Interviewer: The target is an archaeal AraC effector-binding domain-containing protein, possibly just one domain of it: MDYMEVRLERLETMRALYAHALSETPEEDAASKVRGWAEPRGLLDEGSGARHFGRNTYPTNDPEPHGYESYITIGPDMETEDSLEIREIPGGLYAALRFKGLENITEAWGRIHGWIEESEYEKVDWRRGEHGWVNGYEEHLNPREESQSEWVFDLWIQLKE

The starting minibinder has 94 residues: MEIPDELREAIRRYAEAVERGSPEAPALKREAREAAYDLFAEYGLVPFPGAVEVGKRKVRKNPELKALLREVGQRMRNAGLDVPEARILLALAE

Predicted starting complex, target first:
Amino acid sequence: MDYMEVRLERLETMRALYAHALSETPEEDAASKVRGWAEPRGLLDEGSGARHFGRNTYPTNDPEPHGYESYITIGPDMETEDSLEIREIPGGLYAALRFKGLENITEAWGRIHGWIEESEYEKVDWRRGEHGWVNGYEEHLNPREESQSEWVFDLWIQLKE
Amino acid sequence: MEIPDELREAIRRYAEAVERGSPEAPALKREAREAAYDLFAEYGLVPFPGAVEVGKRKVRKNPELKALLREVGQRMRNAGLDVPEARILLALAE
């Protein structure tokens, strides 16, 4: 699988621990909430199989605080607690693109959207979510890696079937 | 092709709040920014800087849409909404 190449892939519907933050550092703030609940449940352990997703809620920064939603997937049977919420990442057909290095994320989003626009597929449009407008997901494939230039992501945009 | 009513009203309310020095101006700014997303969704536009060139190709094929995006972006800027959404609208209409 090559970086910056769009592929088609089917996802199963996934249940996930979910948090939103609106702050100057919403990615970390939302992730810290979800990781706090995931860790005692073994979901951060090597080999757990938990997947890490996130997305901006729009409007986003300049120069204001912005929003981010963070997800860590769980098994179908885990129960929610009053301080946590469970959300589904919808199953279906997606366009996906893998890239390396956080500095490349803007180019990566441009490329996957450009590919869809020139294809015969239609994407699921922007929609109003609980905490703002949302579209697509970023999956962090190596969340234990500390260097942002070494981070590997998949971008996911659901396609209409 | 005309500016959606909710967006026009959101822009107007922000401009009025700024003129009065209202403490509500920051909240009205966010409301105006949020209202722009209905426009992006209606026309299948991606309000992300990395996708502007793709969007320009689409907009160039529709002169009425191009004129609408330019008018909205200009109205937002004239109201003091120097925000990413307005900049993207103007860029799409180049």

Where do they meet?

Designer: The site spans target loop residues Y58, P59 and W126, strand residues R128 and W133, and a helical face bearing W109, H113 and E117. Every structure and effect on binding here is computed, not measured. All replacements are in the binder.

Interviewer: Binder R33 rests on target P59 and hydrogen-bonds to the T60 backbone, while binder Y37 contacts target Y58, P59, W126 and W133. Do R33I and Y37N, in helix 2, loosen the hold?

Designer: Yes, the predicted hold is far weaker, with no reliable bound pose. Losing the hydrogen bond, the broad aromatic contact or both could be responsible.

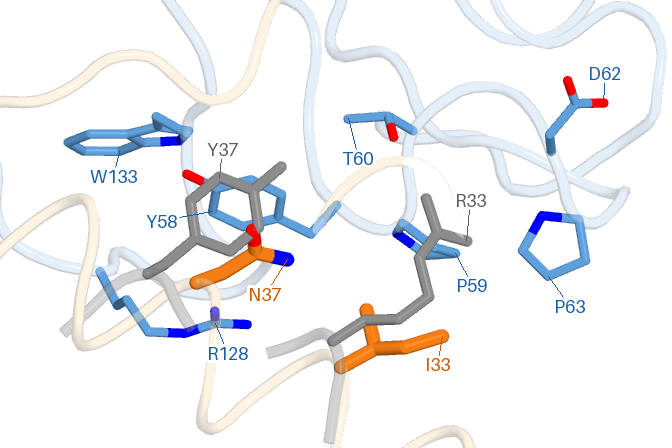
R33I and Y37N near target Y58, P59, T60 and W133, with old side chains gray, new ones orange and target residues blue. Throughout, dashed lines are the polar contacts of just the one model drawn; some don't hold up in repeat predictions, and the text doesn't count them.

Interviewer: Binder loop residue L45 grazes target W126, and binder F48 lies against target W109. R33F, L45V and F48I: gain, loss or wash?

Designer: A large predicted loss, without a dependable pose. Phenylalanine cannot supply arginine's side-chain hydrogen bond, but the loop changes may also matter.

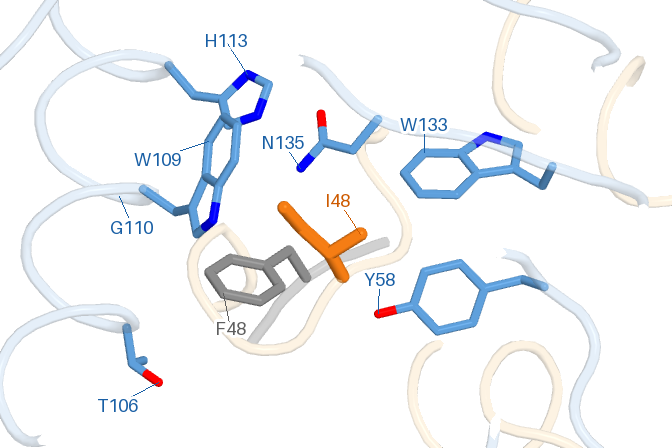
F48I near target Y58, W109 and H113.

Interviewer: Binder V54, in helix 3, meets target G114 and E117; binder E85 brushes target P59 and T60. Would V54L with E85K mature affinity?

Designer: No, predicted affinity erodes sharply, and the placement is uncertain. Leucine might crowd the target helix, though the charge reversal is another candidate.

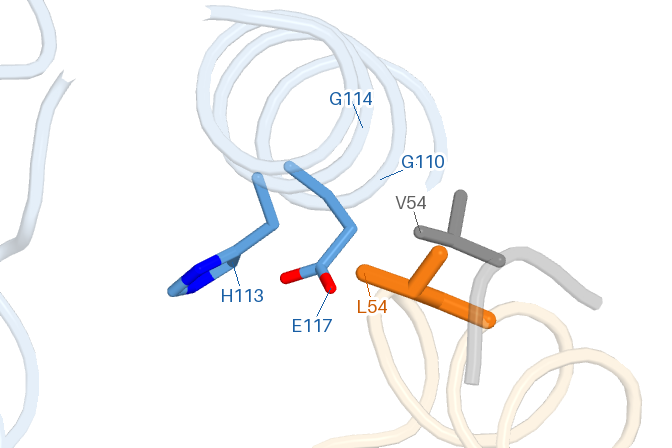
V54L beside target H113, G114 and E117.

Interviewer: Binder V46 leans on target H113, and binder R87 skims target D62. Do V46A and R87F reduce the hold?

Designer: Yes, greatly, in the prediction. No convincing complex emerges, perhaps partly because alanine covers less of the histidine.

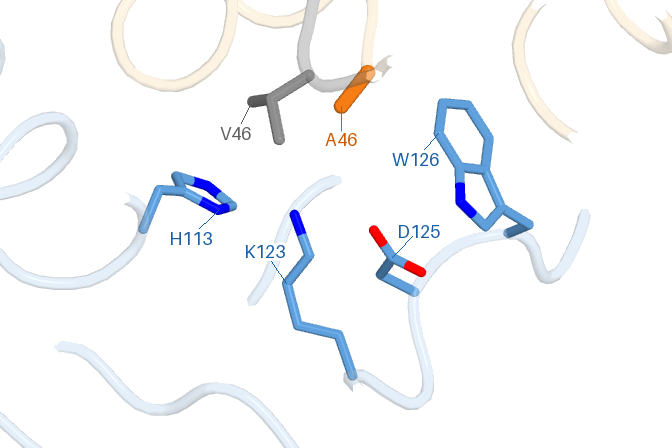
V46A near target H113 and W126.

Interviewer: Binder E34 and D38 touch target P59 and W133 respectively, while binder K58 just reaches target E117. E34P, D38K and K58Y: gain, loss or wash?

Designer: A large computed loss, with the pose unresolved. Proline may distort helix 2, though its effect isn't isolated.

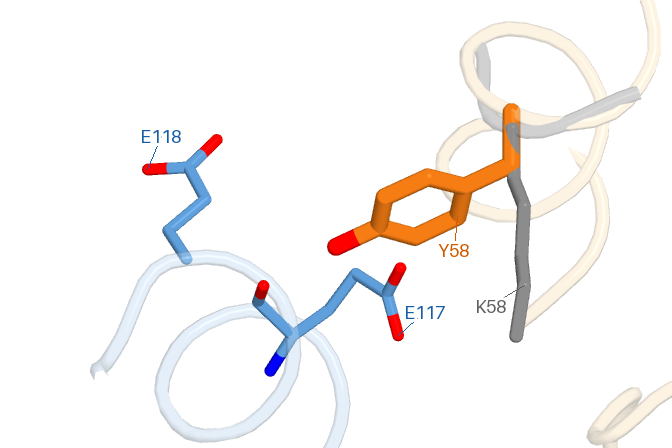
K58Y near target E117 and E118, overlaid on the earlier pose.

Interviewer: Would Y37R and F48D, replacing the binder's rings against target W126 and W109, mature affinity?

Designer: No, expected affinity falls steeply, with no trustworthy pose. Charged groups probably substitute poorly for rings on these aromatic surfaces.

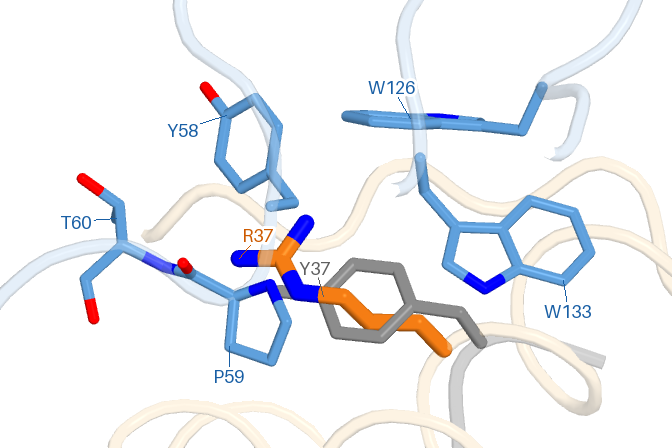
Y37R near target Y58, W126 and W133, overlaid on the earlier pose.

Interviewer: Binder G50 lightly touches target T106 and G110. Does G50A weaken the hold when joined by E34R beside target P59 and L45F beside target W126?

Designer: Yes, the modelled hold is much weaker. Without a reliable pose, contacts cannot explain why. The starting design remains the running best.

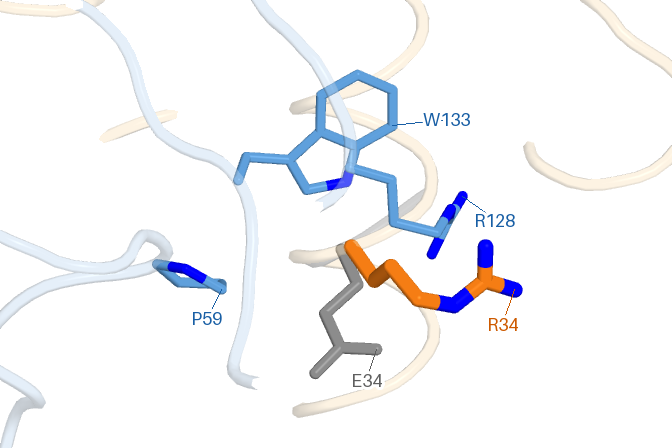
E34R near target P59, R128 and W133, overlaid on the earlier pose.

Interviewer: Binder R30 grazes target P59, and binder F48 still meets target W109. R30W with F48I: gain, loss or wash?

Designer: A predicted gain, making this the running best. Binder W30 settles on target P59, and binder I48 reaches target Y58 as well as W109. Hydrogen bonds appear from binder R33 to target N61 and from the binder's G44 backbone to target K123, although binder R57 loses its salt bridge to target E118. Fuller nonpolar packing plausibly helps. F48I also appeared in a losing variant, so its companions seem to matter.

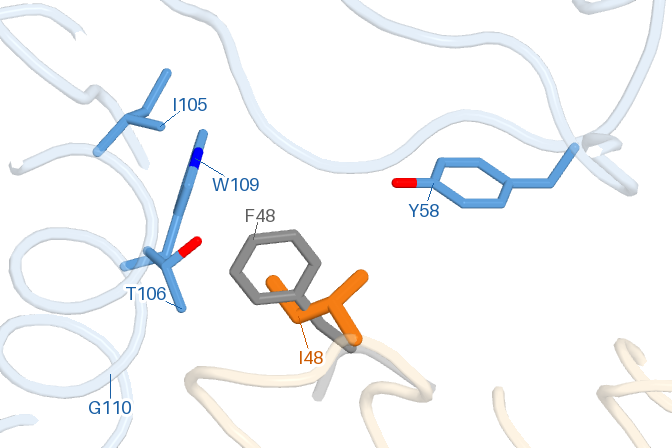
F48I beside target Y58 and W109.

Interviewer: Binder R33 now bonds to target T60 and N61, and binder V54 contacts target H113, G114 and E117. Would R33N with V54L mature affinity?

Designer: No, computed affinity drops heavily. Leucine keeps valine's partners, and asparagine keeps target P59 and N61 but loses the T60 bond. Binder E34 gains contact with target W133, yet the binder loop loses backbone bonds to target K123 and W126 and packing against Y58. Either replacement might shift how the binder sits.

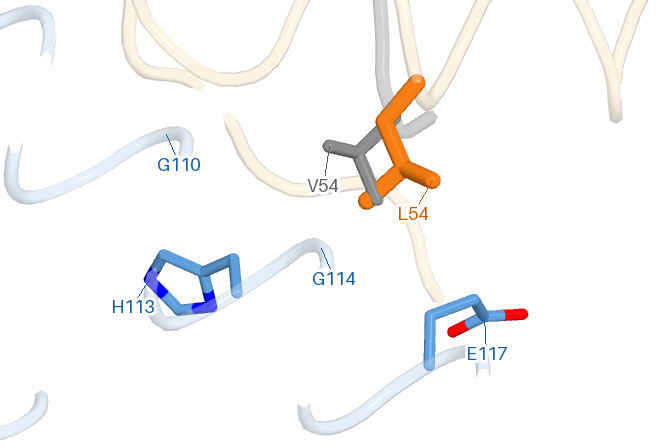
V54L near target G110, H113, G114 and E117.

Interviewer: Binder P49 and E85 only brush target T106 and P59, respectively. Do P49Y and E85Y loosen the hold?

Designer: Yes, the predicted hold is far looser, with no clear pose. Proline may shape the loop, or tyrosine may be too bulky at either position.

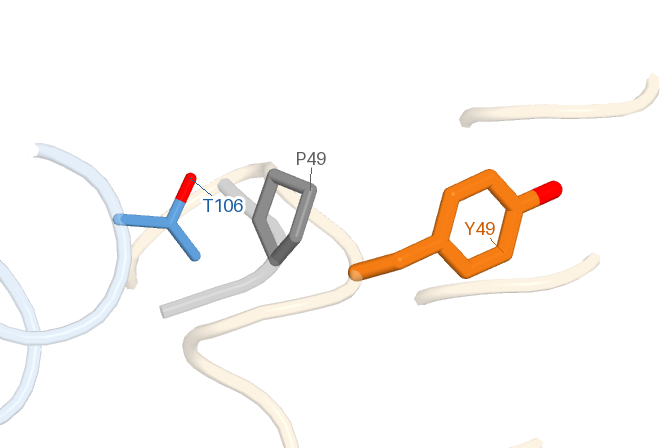
P49Y near target T106, overlaid on the earlier pose.

Interviewer: Binder F40 skims target W126, binder I48 contacts target Y58 and W109, and binder G50 grazes target T106 and G110. F40M, I48Y and G50D: gain, loss or wash?

Designer: A large predicted loss, leaving the placement doubtful. The loop may lack room for larger, more polar side chains.

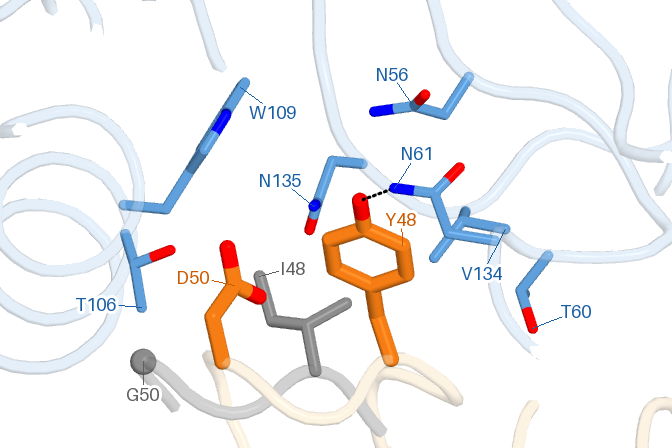
I48Y and G50D near target T106, W109 and N135.

Interviewer: Would D38E, at the contact with target W133, and I48E, at the contact with target Y58 and W109, mature affinity?

Designer: No, modelled affinity erodes. Binder E38 keeps target W133 and adds a salt bridge to R128. Binder E48 touches and hydrogen-bonds to target Y58 but leaves W109. The new polar bonds probably cannot repay the cost of placing a charge among aromatic rings.

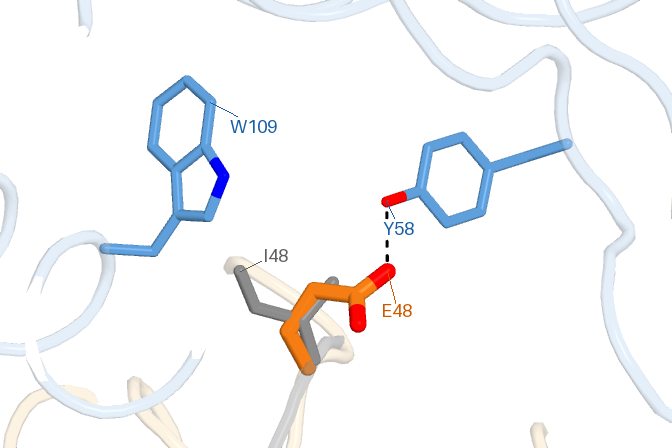
I48E beside target Y58 and W109.

Interviewer: Binder Y43 has no persistent target contact, and binder A51, in helix 3, touches target H113. Do Y43H and A51V reduce the hold?

Designer: No, the predicted hold becomes firmer, and both join the running best. Binder V51 spans target W109 and H113, while binder H43 still has no lasting contact. Valine's extra methyl groups likely fill a gap, though neither replacement appears alone.

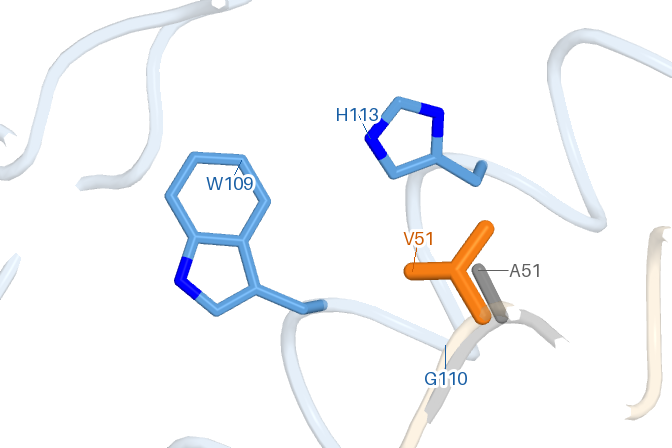
A51V beside target W109, G110 and H113.

Interviewer: Binder Y14 lacks a steady target partner. Binder E34 touches target P59 and now forms a salt bridge with R128, and binder D38 meets target W133. Y14H, E34V and D38T: gain, loss or wash?

Designer: A computed gain, and all three carry forward. Binder V34 keeps target P59 and adds a backbone hydrogen bond with W133, which binder T38 also touches. Binder E6 takes over the bridge to target R128, and binder H14 stays off the interface. Uncharged side chains may suit the proline and tryptophan rings better, but the credit cannot be divided.

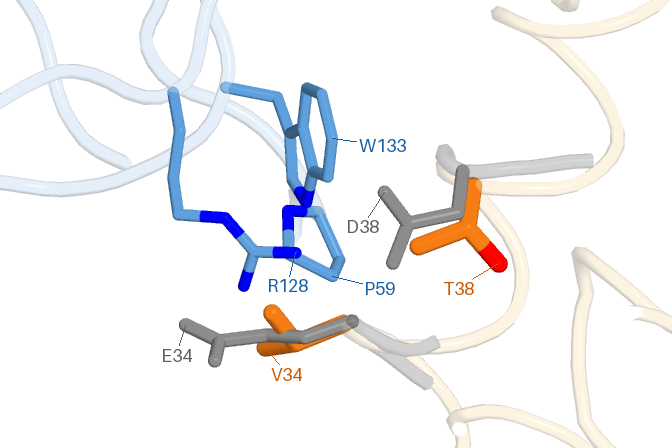
E34V and D38T near target P59, R128 and W133.

Interviewer: Binder Y37 still spans target Y58, P59, W126 and W133, with binder T38 on target W133 and binder P47 on target W126. Would Y37I, T38V and P47K mature affinity?

Designer: No, predicted affinity erodes severely, without a credible pose. Isoleucine probably cannot match tyrosine's reach, and losing proline may slacken the loop.

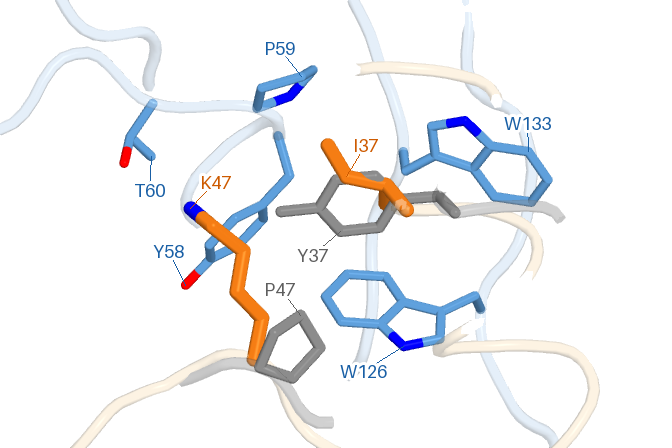
Y37I and P47K near target Y58, W126 and W133, overlaid on the earlier pose.

Interviewer: Does Y37R in that same cluster, with V51L at the contact with target W109 and H113, weaken the hold?

Designer: Yes, the expected hold is far weaker, and the pose uncertain. Every variant replacing binder Y37 fares badly, suggesting that its ring matters, although each carries other changes.

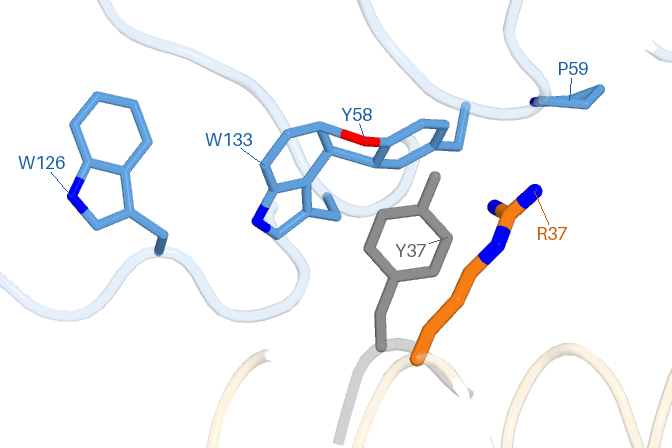
Y37R near target Y58, P59, W126 and W133.

Interviewer: Which design is best overall?

Designer: The one carrying Y14H, R30W, E34V, D38T, Y43H, F48I and A51V. Its interface is confidently modelled, and it is predicted to bind far better than the start: MEIPDELREAIRRHAEAVERGSPEAPALKWEARVAAYTLFAEHGLVPIPGVVEVGKRKVRKNPELKALLREVGQRMRNAGLDVPEARILLALAE

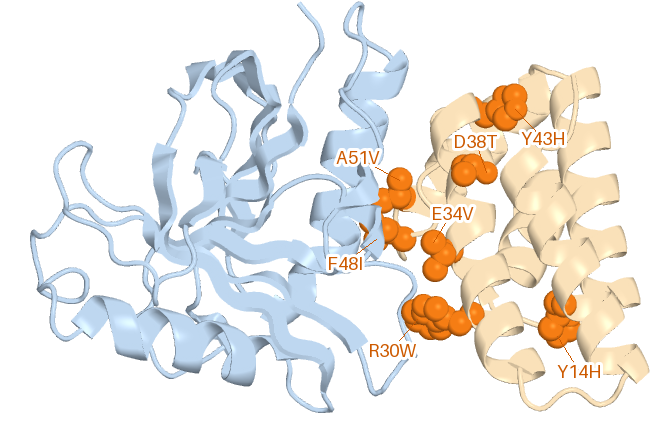
The final complex, with the target pale blue, the binder pale orange and side chains differing from the start as orange spheres.

Interviewer: What does this target want from a binder?

Designer: The predictions favor aromatic rings on helix 2: binder Y37 among target Y58, P59, W126 and W133, and binder W30 against target P59. They favor uncharged V34 and T38 alongside, and compact, branched hydrophobic residues further on: binder I48 on target Y58, binder V51 on target W109 and H113, and binder V54 on target G114 and E117. Binder V46 and P47 cover target W126.

Polar links complete the modelled interface. Binder R33 bonds to target T60 and N61, the binder's G44 and L45 backbones to target K123 and W126, and binder E6 and K58 pair with target R128 and E117.

With the caution that all replacements come in groups, the predictions argue against replacing binder R33 or Y37, putting charge at 48, adding bulk at 49, 50 or 54, or introducing proline into helix 2.